Engineer: The target is a PAC domain-containing protein from Lactobacillus: MNLFSIHMPKSVSKVKAIVDDLRSGRKDKHAFWFEVRGRFVYIQYLAVRNKAGEYLGVLEVLQDITDLRALQGKKKEL

The starting binder is a nanobody: EVQLLESGGGLVQPGGSLRLSCAASGRSISEFFLAWFRQAPGKERELVSEILNPSFITYADSVKGRFTISRDNSKNTLYLQMNSLKPEDTAVYYCNAIDRDPESDADYWGQGTLVTVSS

Modelled complex:
């Protein structure tokens, strides 16, 4: 399954720009964050490359960071 | 810009099953953060289930283990499989699509499909 979903023409230029950056090696990561239905989500698009440096594709990592943003104080103990 | 049409609602007995469909036209469902909401008479609309990507799916506690959200990109359709239905599941069910593009504020809703669970 392709982790990076295919977008329709309206959003094509942004998706293309992200993919071009990652494929070319200009960047290894793009990240975005915003609220979706009361959750604060953090999305990373990561270039996947083999040991030879060849571009293999894009990995999308999505995280709900709502609770992380609410952390206060510190936790230093296991 | 995207149009959402729900179907599959109806009258069913407690313990029964229904499968709701939300057919999208105009744009691919892969462009959106997808969800099902429901609104019972006299209640606020509530989130039932959502897909943010294939690895991030949530369910309201009241439906976990009974309902399954899924999508079929080739048919451009979002589904909700509802099993072991209870009278408290009676509601109008709505499909919701939020544009994944962070520069877009677009938020789309279908017209809804009525599910009645009654003996």
């Amino acid at each position: 399954m392709n982790l990076f979903s295919i977008h329709m023409p309206k959003s094509v230029s942004k998706v293309k720009a992200i993919v071009d950056d990652l494929r070319s090696g200009r960047k290894d990561k793009h990240a975005f964050w915003f609220e979706v239905r009361g959750r604060f989500v953090y999305i990373q698009y990561l270039a996947v490359r083999n040991k030879a440096g060849e571009y293999l594709g894009v990995l999308e990592v999505l995280q709900d960071i709502t609770d992380l943003r609410a952390l206060q104080g510190k936790k230093k103990e296991l | 810009e995207v149009q959402l049409l729900e179907s599959g609602g109806g009258l069913v007995q407690p313990g029964g099953s229904l499968r709701l469909s939300c057919a999208a036209s105009g744009r691919s469902i892969s462009e959106f953060f997808l969800a099902w909401f429901r609104q019972a008479p006299g209640k606020e609309r509530e989130l039932v289930s959502e897909i943010l990507n294939p690895s991030f799916i949530t369910y309201a506690d009241s439906v976990k283990g009974r309902f399954t959200i899924s999508r079929d990109n080739s048919k451009n359709t979002l589904y909700l499989q509802m099993n072991s239905l209870k009278p408290e599941d009676t509601a109008v069910y709505y499909c919701n699509a939020i544009d994944r593009d962070p520069e877009s504020d677009a938020d789309y809703w279908g017209q809804g499909t009525l599910v009645t669970v009654s003996s």

Where do they meet?

Analyst: Every structure and binding outcome here comes from a model, not a measurement. Numbering is sequential along each chain, with no antibody scheme.

The site centres on target strands bearing hydrophobic F34, V36, I43 and L62 and charged R39, E60 and D64, along with loop residue R37 and a helix carrying S11 and K14. Binder F33, L52 and F56 cover the hydrophobic residues. Binder E50 forms salt bridges with both arginines, and binder R100 with target E60. Each step makes one replacement in the template, the best design so far.

Engineer: Is I98->Y, in CDR3, expected to keep, gain or lose binding?

Analyst: It is predicted to lose binding, so the template stands. Isoleucine rests against target R37, whereas tyrosine only grazes R37 and E35. Contacts elsewhere change in both directions, but the larger ring seems a poorer fit beside the arginine.

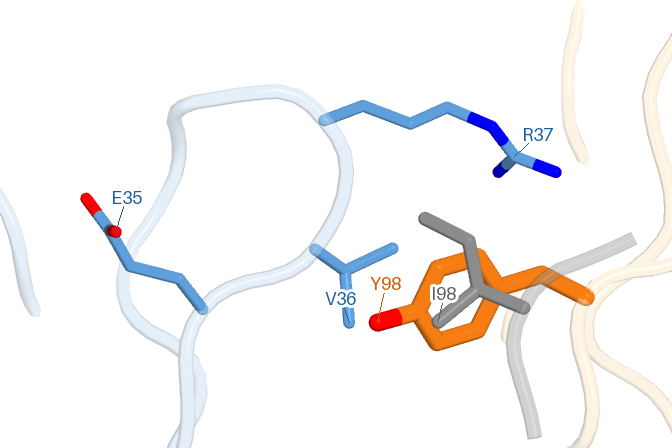
I98->Y near target E35, V36 and R37, with the old side chain gray, the new one orange and target residues blue. Dashes in these pictures mark polar contacts in a single prediction; the text counts only contacts that most of the models share.

Engineer: What would you expect T58->K, in CDR2, to do to binding strength?

Analyst: Probably nothing, and threonine stays. Its packing against target R39 gives way to a positive charge near that arginine, and binder N53 loses contact with target L62. Flexible lysine may keep the repulsion small.

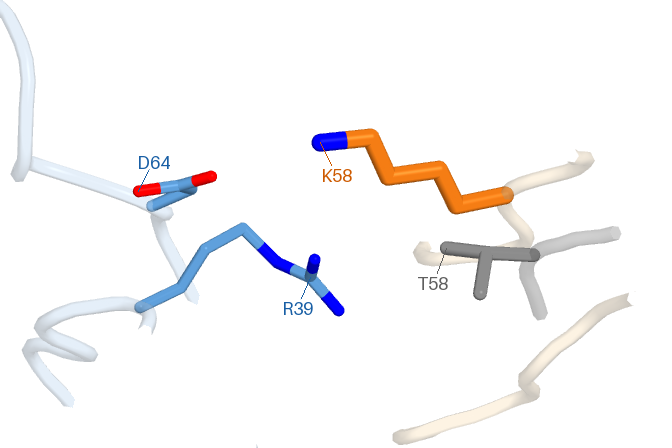
T58->K with target R39 and D64.

Engineer: Does E31->Y, in CDR1, leave binding better or worse than the template's?

Analyst: Neither; predicted binding is about equal, so it is not adopted. Glutamate has no stable partner, and tyrosine reaches target H7. Binder N53 again comes away from target L62, perhaps offsetting that gain.

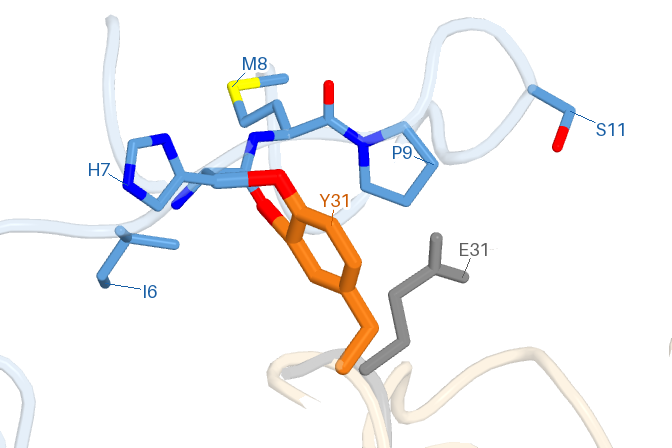
E31->Y with target I6, H7, M8, P9 and S11.

Engineer: Is E50->Y, in CDR2, deleterious to binding?

Analyst: Yes, severely so in the prediction, and E50 stays. Glutamate pairs with target R37 and R39, while the tyrosine variant cannot be placed reliably on the target. A bulky neutral ring presumably cannot stand in for a negative charge shared by two arginines.

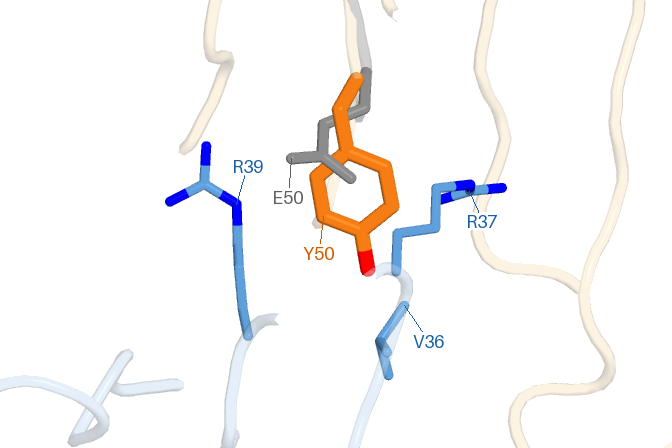
E50->Y laid onto the earlier design's pose, with target V36, R37 and R39.

Engineer: Does binding rise after F33->I, in CDR1?

Analyst: No, computed binding falls sharply, so F33 remains. Phenylalanine nestles against target F34, V36 and I43 and makes a backbone hydrogen bond to R37. With isoleucine, no dependable arrangement emerges. Hydrophobicity alone seems insufficient without the ring's reach and flat shape.

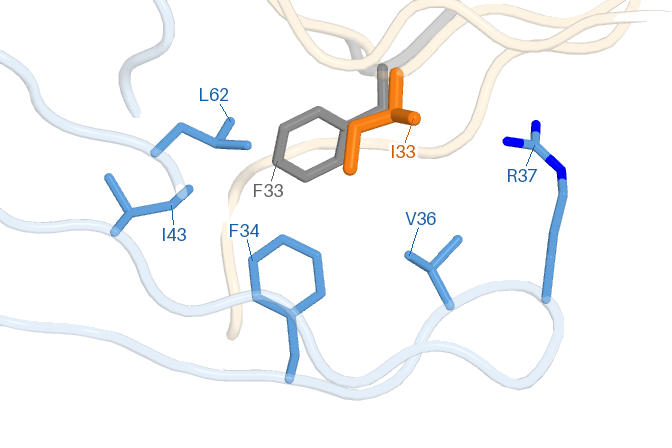
F33->I with target F34, V36, R37, I43 and L62.

Engineer: Should P102->Q, in CDR3, keep, gain or lose binding?

Analyst: It is predicted to gain, and becomes the template. Both residues lie against target F34, but the binder shifts and its E103 loses a salt bridge to target K14. These contacts do not explain the gain; removing proline's backbone constraint may let the loop settle better.

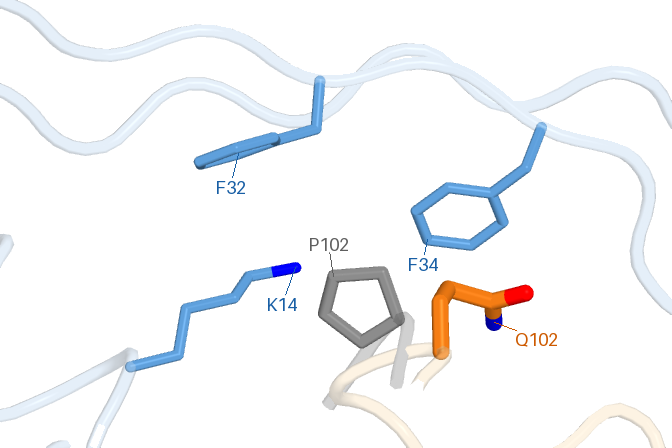
P102->Q with target K14, F32 and F34.

Engineer: What is the expected effect of D101->N, next door?

Analyst: Stronger predicted binding, so it joins Q102 in the template. Aspartate only brushes target K14, whereas asparagine packs against S11 and K14. The binder moves again, and its Q102 leaves target F34. A neutral amide may be easier to tuck against this helix than a carboxylate, despite the nearby lysine.

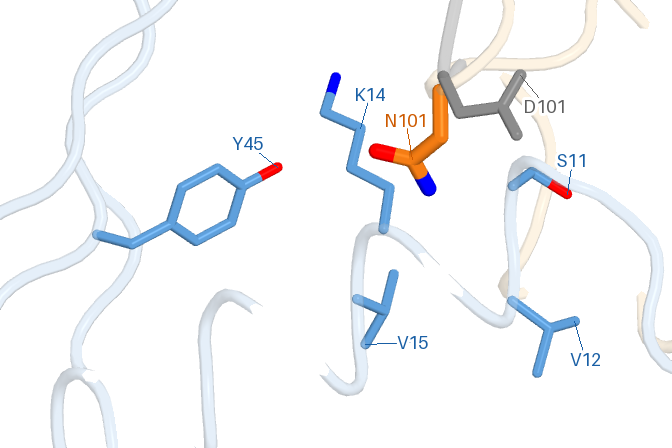
D101->N with target S11, V12, K14, V15 and Y45.

Engineer: Is binding better or worse with E103->D, also in CDR3?

Analyst: Neither; modelled binding looks about equal, and the template is unchanged. Glutamate now has no lasting target contact, nor does aspartate, so shortening the side chain probably disturbs little.

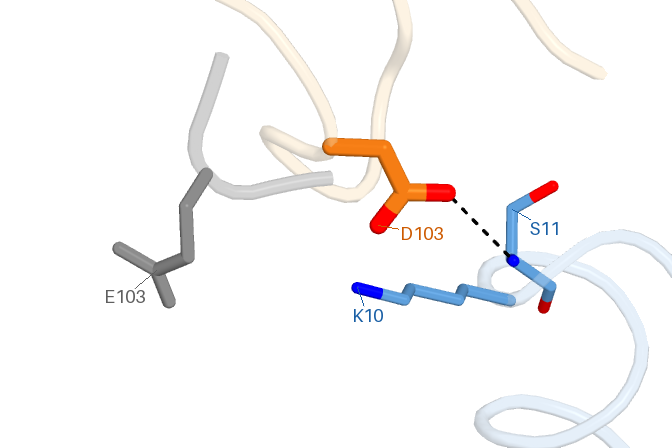
E103->D with target K10 and S11.

Engineer: Does R27->K, in CDR1, harm binding?

Analyst: Yes, it is predicted to, so arginine is retained. Arginine skims target S11, and lysine holds no steady contact. Since the charge is conserved, arginine's reach or broad tip may matter, though so faint a contact is weak evidence.

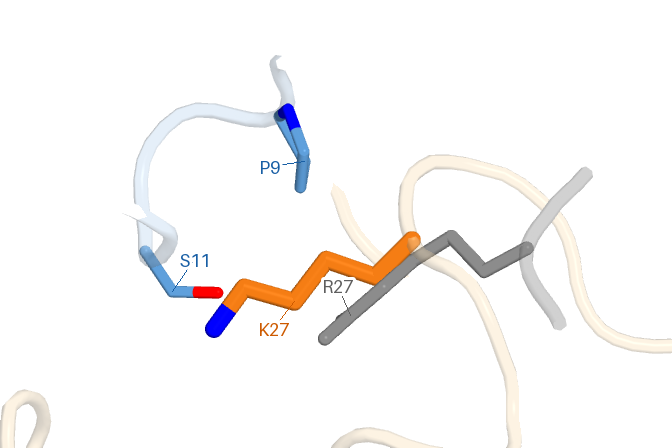
R27->K with target P9 and S11.

Engineer: Determine whether binding rises after D99->A, in CDR3.

Analyst: No, it falls in the model, and the template stands. Aspartate lightly touches target S11, and alanine loses that touch. This hardly explains the drop; aspartate might also help shape the loop.

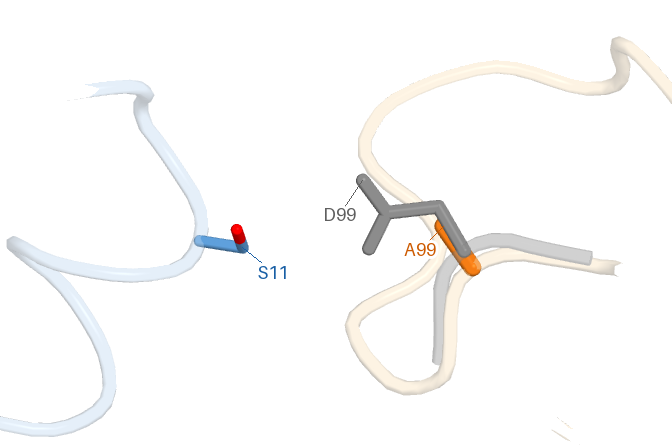
D99->A with target S11.

Engineer: Is D99->Q expected to keep, gain or lose binding?

Analyst: It is expected to lose binding, so D99 stays. Glutamine also gives up the light contact with target S11, and binder N101 stops packing on that serine. With both a small residue and a longer polar one faring worse, aspartate's charge or particular geometry may be what counts.

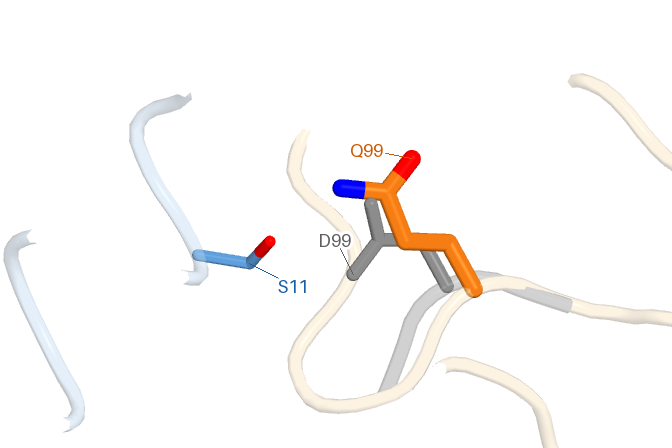
D99->Q with target S11.

Engineer: What should N101->Y, in CDR3, do to binding strength, if anything?

Analyst: Nothing appreciable is predicted, and N101 remains. In place of asparagine's packing on target S11 and K14, tyrosine makes a backbone hydrogen bond to K14 and lies against V15 and Y45. Binder Q102 regains target F34, and binder E103 meets target K10 and S11. This step shows that added contacts need not improve a prediction.

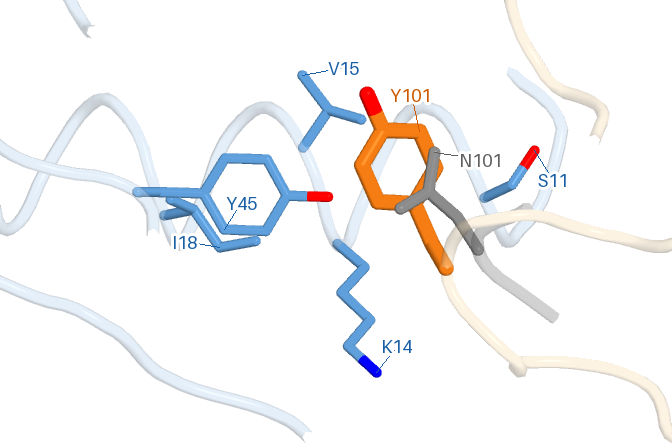
N101->Y with target S11, K14, V15, I18 and Y45.

Engineer: On the present template, does I98->Y leave binding better or worse?

Analyst: Worse, by prediction, so isoleucine stays. Tyrosine trades target R37 for V36. Binder F33 loses its hydrogen bond to target R37 and its contact with I43, and binder A35 also parts from R37. The ring appears to unsettle the fit around that arginine.

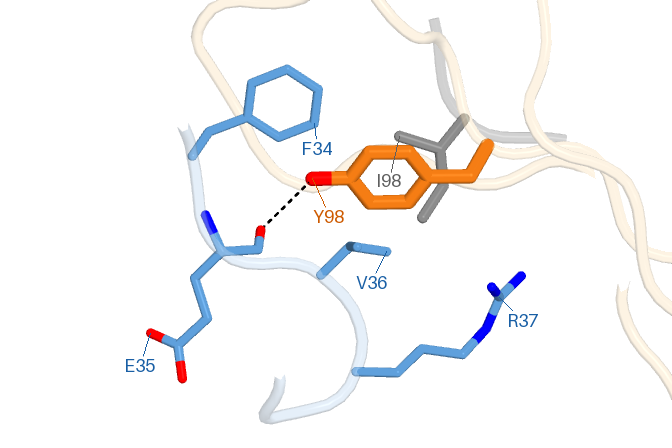
I98->Y with target F34, E35, V36 and R37.

Engineer: Is F33->P, in CDR1, deleterious?

Analyst: Yes, the predicted loss is large, and F33 is kept. The model finds no trustworthy placement for the variant. Proline removes the aromatic ring that covers target F34, V36 and I43, and its constrained backbone could compromise the hydrogen bond to R37. Given the isoleucine result, the missing aromatic ring is the likely common cause.

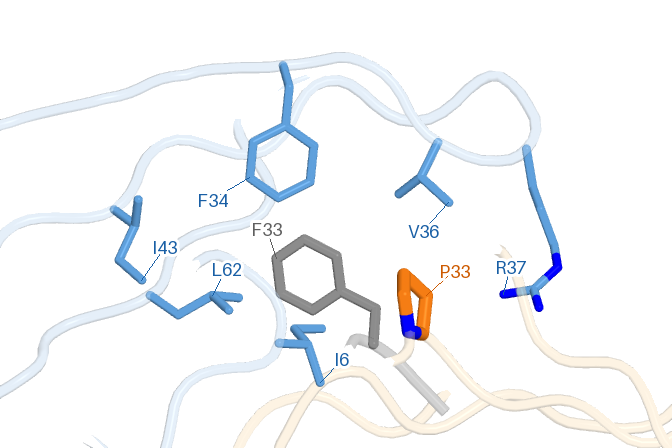
F33->P with target F34, V36, R37, I43 and L62.

Engineer: Does binding rise after T58->A, in CDR2?

Analyst: Yes, computed binding rises, and this becomes the template. Alanine only grazes target R39, where threonine packs, but binder E50 now packs against that arginine as well as pairing with its charge. A small side chain may give the pair room, which long lysine would not offer.

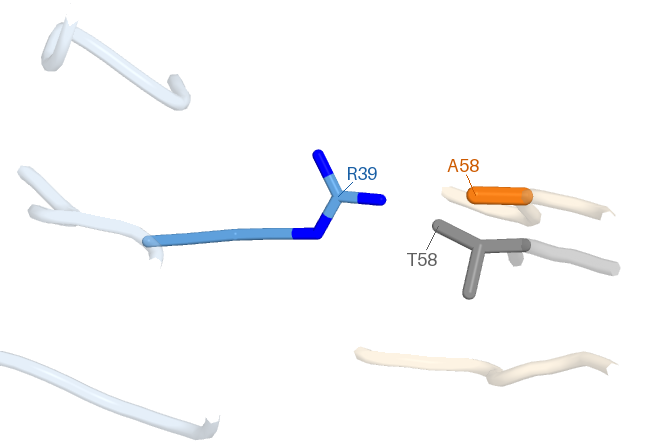
T58->A with target R39.

Engineer: Would Q102->P, restoring the CDR3 proline, keep, gain or lose binding?

Analyst: It is predicted to lose binding, so glutamine stays. Neither residue has a steady target contact here, though the binder shifts and its E103 meets target K14. Proline fares worse in both backgrounds, suggesting an effect on loop shape.

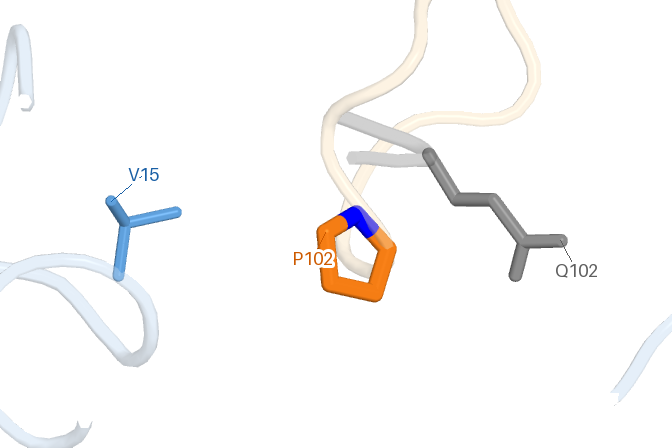
Q102->P with target V15, the old binder laid onto the new pose.

Engineer: Which design is best overall?

Analyst: The one carrying T58->A, D101->N and P102->Q: EVQLLESGGGLVQPGGSLRLSCAASGRSISEFFLAWFRQAPGKERELVSEILNPSFIAYADSVKGRFTISRDNSKNTLYLQMNSLKPEDTAVYYCNAIDRNQESDADYWGQGTLVTVSS

Its predicted binding is far better than the starting design's, with moderate confidence in the modelled interface.

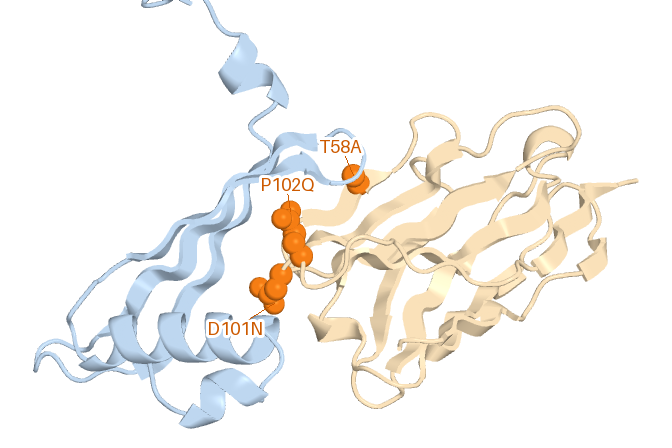
The whole final complex, with the target pale blue, the binder pale orange and side chains that differ from the start as orange spheres.

Engineer: What does this target want from a binder?

Analyst: The predictions favor two anchors: an aromatic ring at binder position 33 against target F34 and V36, and a negative charge at binder position 50 for target R37 and R39. Binder A35, F37, N96 and I98 surround target R37. Binder L52 and F56 cover target L62, while binder N53 and R100 give target E60 polar partners, though no step tests those four.

Elsewhere on the binder, they favor small alanine at 58, neutral asparagine or tyrosine at 101, and glutamine over proline at 102. Neither 101 nor 102 holds a steady contact in the final complex, so their benefit may be indirect. The predictions argue against disturbing either anchor, putting bulky tyrosine at 98, or treating binder R27 and D99 as dispensable because their contacts are faint.